The target is a SUI1 domain-containing protein with this sequence: MSKKKNTSGIVYSTDPNFSFEREHRESAVTLPPAEQPLKVKLDTKKRAGKVVTLIDGFIGKDEDLEKLGKELKTKCGTGGSVKDGQVLIQGDYKDKIVKWLQDWGYKPALK

The starting antibody Fv, numbered sequentially along each of VH and VL: VH: QVQLQESGPGLVKPSETLSLTCTVSGPSVSSYAWHWVRQAPGKGLEWLGVIGDDGDTDYNTPFTSRLTISVDTSKNQFSLKLSSVTAADTAVYYCARSHRKIINHWGQGTLVTVSS VL: EIVLTQSPDFQSVTPKEKVTITCRASQSLQRSLHWYQQKPDQSPKLLIKHVDILQSGIPSRFSGSGSGTDFTLTINSLEAEDAATYYCQQNYDDVWTFGQGTKLEIK

The two are predicted to dock like this:
């Protein structure tokens, strides 16, 4: 069964376009960098001793989070992903990522 | 459109295992995080736990020894098992979906009564 | 565990009045505080996320404010259909909690 496409939200609709539009608009506002409550931490849980750097707390559109994730991956030159509101970067890039986020206008917290 | 439907026995005997299933219509159960929340009669909401799109779980502290949340991707379902129930586990049980850690879709809820 | 304490537990309110419900957290949440409405015999519904961001489809008479440990839900001109129980909820850490609820009834 192909995915249904929704174009806009209305009160109630069984229209396939309704579901598509609701999912794409779940976060309609992206906070400015200085207002983002970003947290940067290291995580080794469930990773067979490997470390990842997590960037959590982003508030905004999915596409803006994906863009931040791509920028961080590019700067680090390593693997990474965006998962459930977090950016995951393989390796210990905590200090570098904090500096780059600050250069980009964010005010990240270490956790 | 996202629809969540709880199913399972409405009556469970003390000391047994409460088992519920949430059937997901619309998105794949593999694409989001899925929660169980309960509400004892006349009381407030109590978060039980979550299973993420990667299969990781987090449980509310009182339930870590009794609660299991799992996913069946072939049936597009996720489930709850709560062992060793008592009358204090009588509640309406809701399944729910979150995206980016915000719960924005809920099932209709199902009452489970724990009684002899 | 992060405890959320709502005030008041119960309030009887006249239509068109302004209603304020507070939520106090046992520790700072930054923006990880959300509000839900539950009408009688219904499932909860998200009203406000991240303190003050109104969910799509929610009337503009609802608003949120606050920071750190102290948060407020405001209904600026109460309508009859707003009779419900309201919950704050935090997801600042891995264990999520709800406030105990605030029940609003119409006089």
């Amino acid at each position: 069964m192909s995915k249904k496409k929704n174009t806009s939200g209305i009160v109630y609709s069984t229209d396939p376009n309704f579901s598509f539009e609701r999912e794409h608009r779940e976060s309609a506002v992206t906070l400015p960098p200085a207002e983002q409550p970003l947290k940067v931490k290291l995580d080794t849980k469930k990773r067979a001793g490997k470390v990842v750097t997590l960037i959590d707390g982003f508030i905004g559109k999915d596409e803006d989070l994906e863009k931040l994730g791509k920028e961080l991956k590019t700067k680090c030159g390593t693997g990474g992903s965006v998962k459930d509101g977090q950016v995951l970067i393989q390796g210990d890039y905590k200090d570098k990522i904090v500096k780059w986020l600050q250069d980009w206008g964010y005010k990240p917290a270490l956790k | 459109q996202v629809q969540l439907q709880e199913s399972g026995p409405g009556l469970v005997k003390p000391s047994e295992t409460l088992s519920l299933t949430c059937t997901v219509s619309g998105p794949s159960v593999s694409s989001y995080a899925w929660h169980w929340v309960r509400q004892a009669p006349g009381k407030g909401l109590e978060w039980l736990g979550v299973i993420g799109d990667d299969g990781d779980t987090d449980y509310n502290t009182p339930f870590t020894s009794r609660l299991t949340i799992s996913v069946d991707t072939s049936k597009n379902q996720f489930s709850l098992k709560l062992s060793s129930v008592t009358a204090a586990d009588t509640a309406v049980y809701y399944c729910a979906r979150s995206h980016r850690k915000i719960i924005n879709h809920w099932g209709q809820g199902t009452l489970v009564t724990v009684s002899s | 565990e992060i405890v959320l304490t709502q005030s008041p537990d119960f309030q009887s309110v006249t239509p068109k009045e302004k209603v304020t419900i507070t939520c106090r957290a046992s520790q700072s949440l930054q923006r990880s505080l959300h509000w839900y409405q539950q009408k009688p015999d219904q499932s909860p519904k998200l009203l406000i996320k991240h303190v003050d961001i109104l969910q799509s489809g929610i009337p503009s008479r609802f608003s949120g404010s606050g920071s750190g440990t102290d948060f407020t839900l405001t209904i600026n001109s109460l309508e009859a259909e707003d009779a419900a129980t309201y919950y704050c909820q935090q997801n600042y850490d891995d264990v999520w909690t709800f406030g105990q609820g605030t029940k609003l009834e119409i006089k």

Every structure and binding outcome here is a computational prediction, not a measurement.

## Round 1

Problem: Are VH G52D and D53T, made together in CDR-H2, likely to hurt the interaction with the target?

Solution: No, they are predicted to help. VH D53 only grazes target K83, whereas threonine settles against it, and the binder shifts its pose. VH position 52 has no steady contact as either glycine or aspartate. This round alone cannot divide the credit, and both substitutions enter the working design.

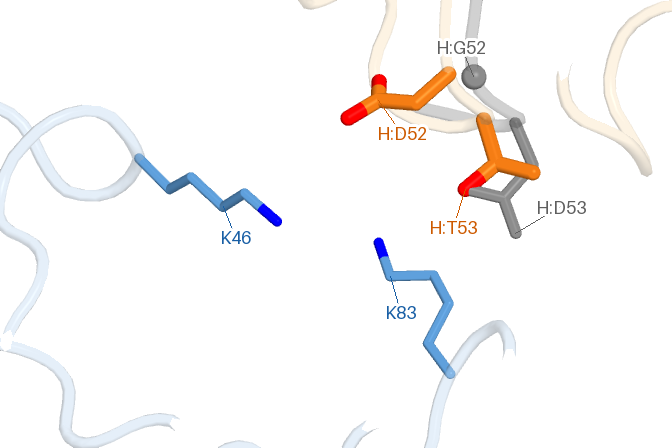
VH G52D and D53T with target K46 and K83, showing old side chains in gray, new ones in orange and target residues in blue. The close-ups each come from a single predicted structure, whose polar contacts are dashed; the description keeps to bonds found in a majority of the models.

## Round 2

Problem: Consider VH T53D, which restores that CDR-H2 aspartate while keeping VH D52. Does it raise, lower or preserve binding?

Solution: It lowers predicted binding. Aspartate lies against target K83, as threonine does, and even adds a salt bridge to it. One possible explanation is that another negative charge, between VH D52 and D54, costs more in repulsion and lost hydration than the bridge repays. VH T53 stays.

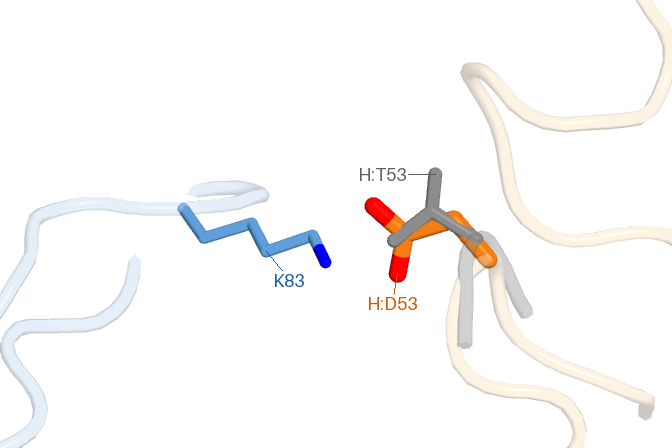
VH T53D with target K83.

## Round 3

Problem: Does VH D54N, in CDR-H2, leave binding unchanged?

Solution: Yes, predicted binding is about the same. The neutral asparagine gives up a salt bridge to target K83 and only brushes target K46. Meanwhile, packing against target D84 passes from VH R100 to VH T53. The bridge appears dispensable here, but with nothing gained, the working design keeps VH D54.

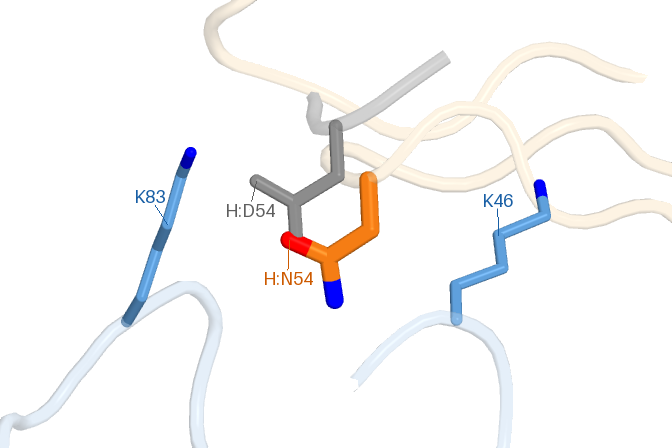
VH D54N with target K46 and K83.

## Round 4

Problem: Does the VL R31N variant, altered in CDR-L1, show enhanced affinity over the working design?

Solution: No, predicted affinity is greatly diminished. VL R31 rests against target L31, P37 and I59, a nonpolar patch that can suit the long hydrocarbon stem of arginine. Asparagine may be too short and polar to cover it, although the variant cannot be placed reliably enough to tell. VL R31 is retained.

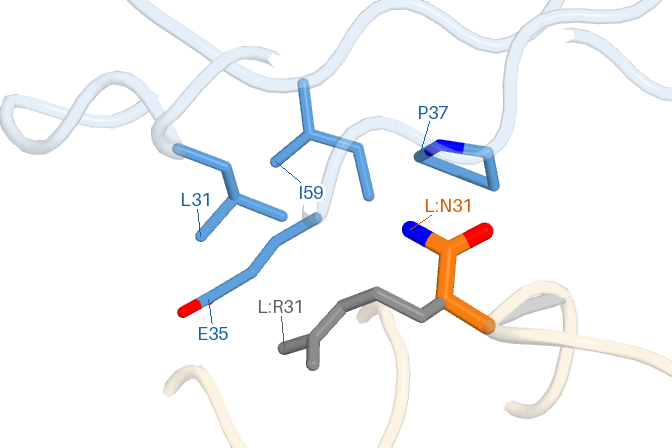
VL R31N, laid onto the working design's pose, with target L31, E35, P37 and I59.

## Round 5

Problem: Could you say whether combining VH T53Q in CDR-H2, VH R100T in CDR-H3 and VL H50M in CDR-L2 is likely to hurt the interaction?

Solution: Yes, it is predicted to hurt badly. In the working design, VH R100 hydrogen-bonds to the backbone of target F58 and G60, forms a salt bridge with target D62 and lies against target D84 and G85. VH T53 meets target K83, and VL H50 meets target I59.

The variant has no dependable binding geometry and is set aside. Threonine's lack of reach at VH position 100 is a plausible cause, but any of the three substitutions could contribute.

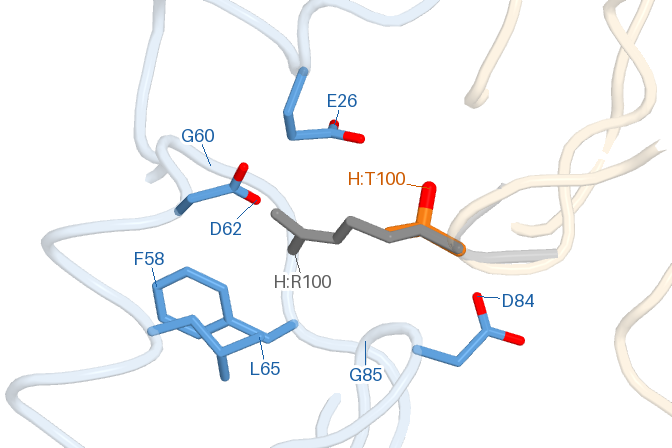
VH R100T, laid onto the working design's pose, with target F58, G60, D62, D84 and G85.

## Round 6

Problem: Consider VL H50D alone, in CDR-L2. Does it raise, lower or preserve binding?

Solution: It sharply lowers predicted binding. The histidine ring leans on target I59, and with aspartate the model finds no convincing arrangement for the complex. Losing the ring may remove useful packing, and a carboxylate is generally a poor neighbor for isoleucine. The working design keeps VL H50.

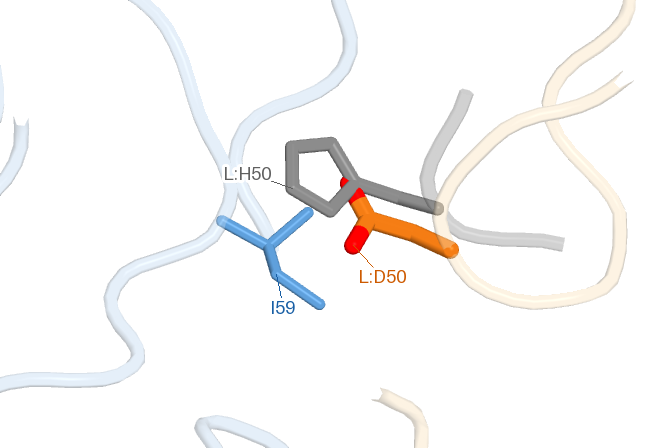
VL H50D with target I59.

## Round 7

Problem: Does VH R100Y in CDR-H3, together with VL Q30M and R31E in CDR-L1, leave binding unchanged?

Solution: No, predicted binding goes far down. The original residues reach distinct sites: VH R100 pairs with target D62 and nearby backbone, VL Q30 touches target P37, and VL R31 covers the nonpolar patch around it. The new contacts are too uncertain to describe. Losing both arginines probably matters, though the effects cannot be separated, and nothing is carried forward.

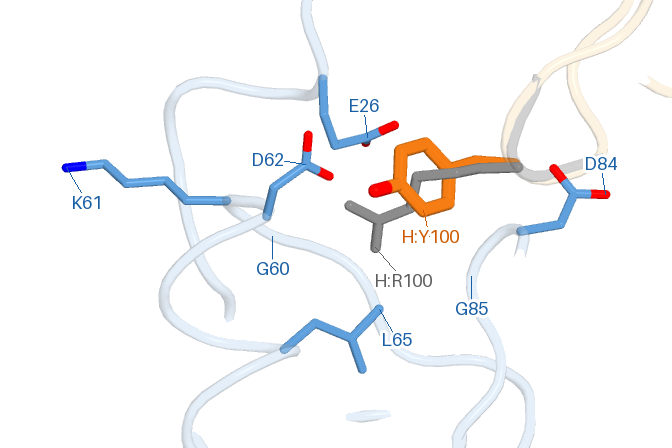
VH R100Y, laid onto the working design's pose, with target G60, D62, D84 and G85.

## Round 8

Problem: Does a variant with VH P27S and Y32K in CDR-H1, plus VL I53T in CDR-L2, show enhanced affinity?

Solution: No, modelled affinity is diminished. VH Y32 skims target H24, and VL I53 skims target S27 and I59. Their replacements hold no steady contact, nor does either residue at VH position 27.

The pose moves, and VH R100 stops packing against target D84, while VH D56 approaches the like-charged target D43. These changes may outweigh a new hydrogen bond from the VH G55 backbone to target K46 and new packing of VH K101 against target D56. The variant is dropped.

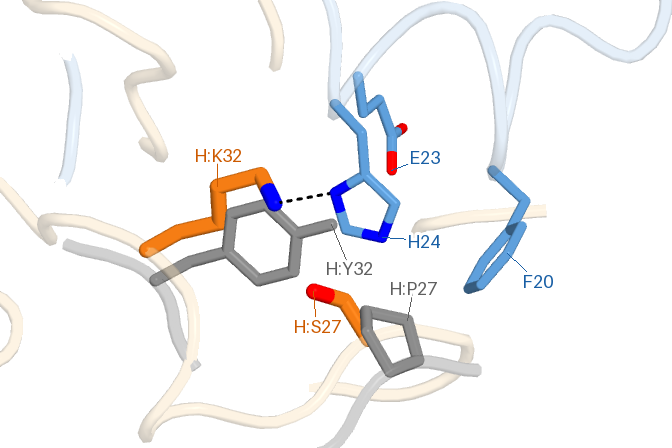
VH Y32K and P27S with target F20, E23 and H24.

## Round 9

Problem: Would you expect VL Q30I and R31F, in CDR-L1, to hurt the interaction?

Solution: Yes, the predicted loss is large. VL Q30 and R31 both meet target P37, with the arginine extending over target L31 and I59. Hydrophobic replacements might seem suitable, yet they yield no trustworthy pose. The site may need arginine's flexibility or charge, though the isoleucine could share the blame. Neither is kept.

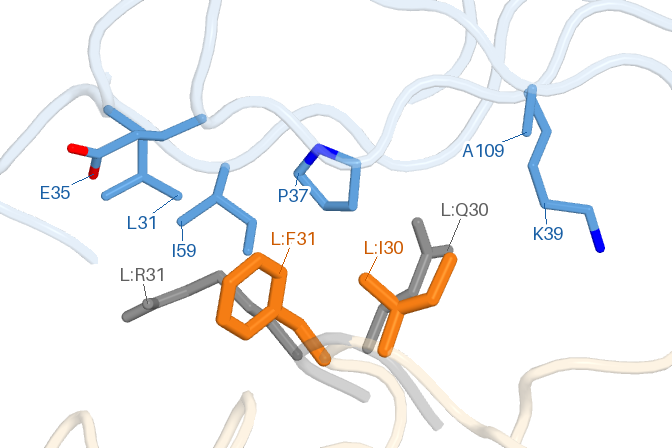
VL Q30I and R31F with target L31, E35, P37 and I59.

## Round 10

Problem: Consider VL S32Y, in CDR-L1. Does it raise, lower or preserve binding?

Solution: It raises predicted binding. Serine makes no lasting contact, whereas tyrosine fits against target P37, K39 and G57 and hydrogen-bonds to the backbone of that proline. The large ring with its polar tip appears to fill unused space. As the pose adjusts, VH D56 gains a salt bridge to target K46, and VH K101 packs against target D56. VL Y32 joins the working design.

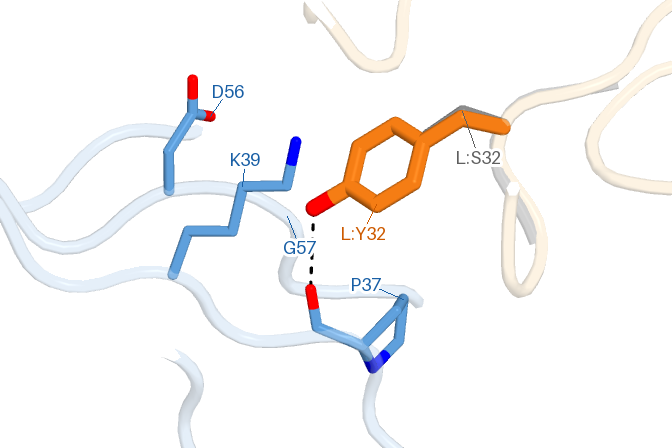
VL S32Y with target P37, K39, D56 and G57.

## Round 11

Problem: Does VL Y92D, in CDR-L3, leave binding unchanged?

Solution: Yes, computed binding is essentially unchanged. Aspartate trades tyrosine's packing against target K39 for a salt bridge, while the backbone hydrogen bond to that lysine persists. The shifted pose also lets the VH G55 backbone bond to target K46. The exchange seems roughly even, and VL Y92 remains.

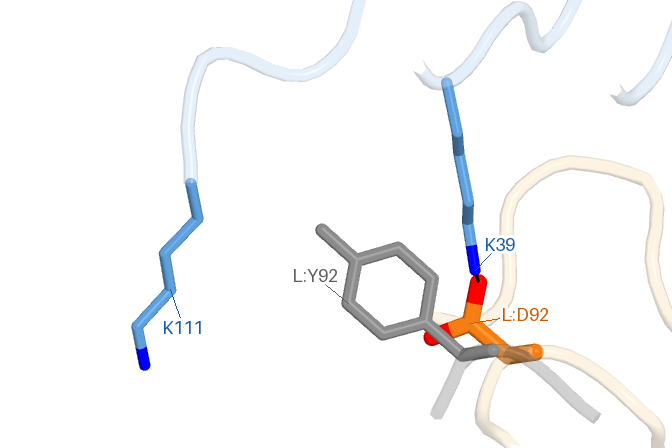
VL Y92D with target K39 and K111.

## Round 12

Problem: Does combining VH H99R in CDR-H3, VL Q30L in CDR-L1 and VL Q55E in CDR-L2 enhance affinity over the working design?

Solution: Yes, predicted affinity is enhanced. VH H99 hardly reaches target D84, but arginine forms a salt bridge with target D62. VL L30 keeps glutamine's contact with target P37, offering the proline a more nonpolar partner. VL E55 loses glutamine's faint contact with target E26.

The pose shifts, adding packing between VH T53 and target D84, while VH D56 and K101 stop packing against target K46 and D56, respectively. The new bridge and the leucine may both help, but neither is tested alone. All three substitutions are carried forward.

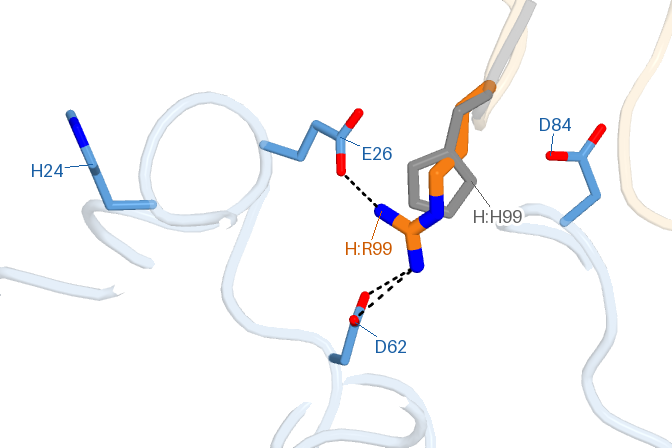
VH H99R with target H24, E26, D62 and D84.

## Round 13

Problem: Are VL S56R in CDR-L2 and VL Y92N in CDR-L3 likely to hurt the interaction?

Solution: No, it is expected to stay about the same. VL position 56 has no steady contact before or after. VL N92 preserves the backbone hydrogen bond to target K39 and replaces ring packing with a side-chain hydrogen bond. In the altered pose, VL K49 gains a salt bridge to target E26 as VL D94 loses one to target K41. The working design stands.

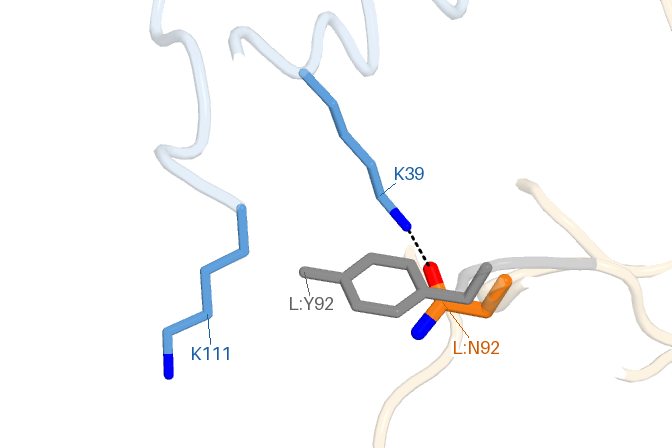
VL Y92N with target K39 and K111.

## Round 14

Problem: Consider VH D56L in CDR-H2 with VH R100Q and N104S in CDR-H3. Do they raise, lower or preserve binding?

Solution: They lower predicted binding. VH Q100 still hydrogen-bonds to target G60, D62 and D84, but lacks arginine's salt bridge, its bond to target F58 and its packing. VH L56 only brushes target K46 and R47, where aspartate pairs with target K46 and rests against target K45. VH position 104 has no stable contact either way.

As the pose moves, VH D58 takes over a bridge to target K46 from VH D52, and VH T53 and D54 lose some packing. Poorer charge matching in both loops may explain the decline. None of the substitutions is kept.

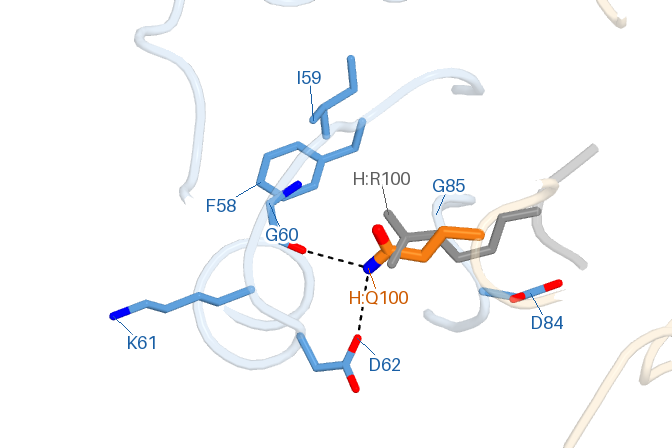
VH R100Q with target F58, G60, D62, D84 and G85.

## Round 15

Problem: Do VH R100D in CDR-H3 and VL D93H in CDR-L3 leave binding unchanged?

Solution: No, predicted binding falls steeply. VH D100 leaves the arginine's site and instead contacts target H24 and the backbone of target R25. In the shifted complex, VH Y32 and R99 meet target E23, VH R99 sits near the like-charged target R25, and CDR-H2 loses contacts with target K46 and D84.

VL position 93 merely grazes target K39 in both forms. Repulsion of VH D100 by target D62 and D84 is therefore the likelier cause, though it is not isolated. The variant is discarded.

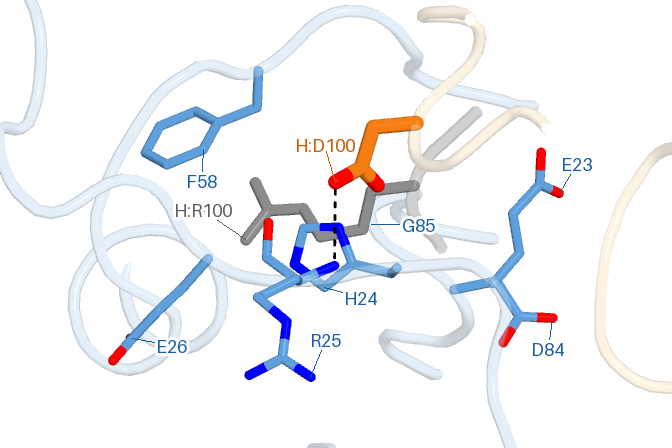
VH R100D with target E23, H24, R25, F58 and D84.

## Round 16

Problem: Does the VH T57Y variant, altered in CDR-H2, show enhanced affinity?

Solution: No, computed affinity is diminished. The VH T57 backbone hydrogen-bonds to target K45, whereas tyrosine holds no steady contact. The pose changes: VH D52 switches its salt bridge from target K46 to K83, VH K101 trades its bridge to target D56 for packing, VH T53 leaves target D84, and VH R100 gains contact with target E26. The bulky ring may disturb how the loop sits. VH T57 stays.

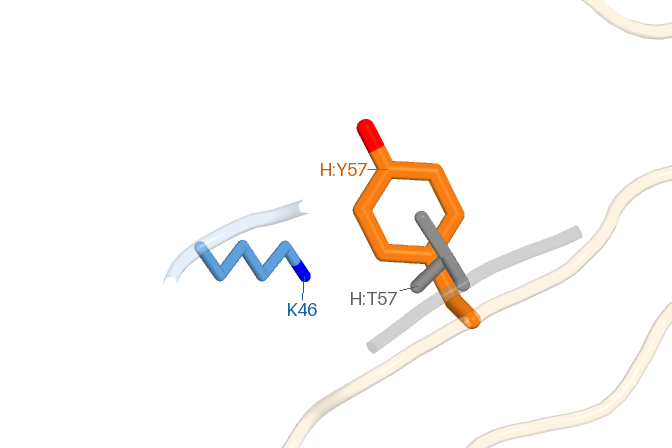
VH T57Y with target K46.

## What the target wants

The best design comes from round 12 and is predicted to bind far better than the start, with a confidently modelled interface. It carries VH G52D, D53T and H99R with VL Q30L, S32Y and Q55E.

Its sequence: VH: QVQLQESGPGLVKPSETLSLTCTVSGPSVSSYAWHWVRQAPGKGLEWLGVIDTDGDTDYNTPFTSRLTISVDTSKNQFSLKLSSVTAADTAVYYCARSRRKIINHWGQGTLVTVSS VL: EIVLTQSPDFQSVTPKEKVTITCRASQSLLRYLHWYQQKPDQSPKLLIKHVDILESGIPSRFSGSGSGTDFTLTINSLEAEDAATYYCQQNYDDVWTFGQGTKLEIK

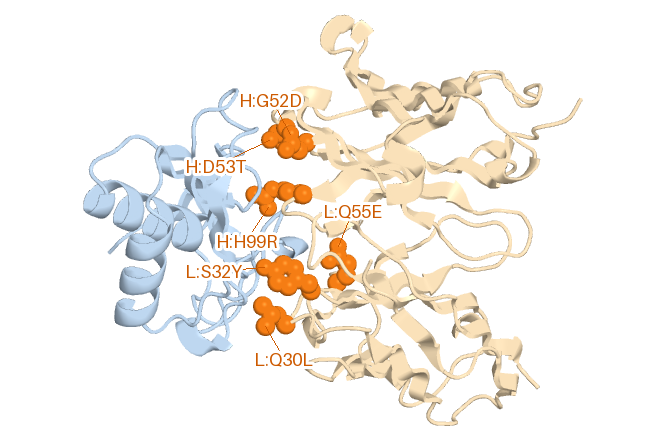
The whole final complex, with the target pale blue, the binder pale orange and side chains that differ from the start as orange spheres.

The predictions favor a positive CDR-H3, with VH R99 and R100 at target D62 and VH K101 at target D56. VH R100 also bonds to the target backbone, and every variant replacing it fares worse, though always alongside other substitutions. They favor an acidic CDR-H2 facing target K45, K46 and K83, but with threonine rather than aspartate at VH position 53.

On VL, they favor R31 and H50 over the nonpolar patch around target I59, with VL Y32 and L30 against target P37. VL position 92 accepts tyrosine, aspartate or asparagine, perhaps because its backbone bond survives each. They argue against asparagine at VL position 31, aspartate at VL position 50 and tyrosine at VH position 57, and against assuming that an added salt bridge always helps.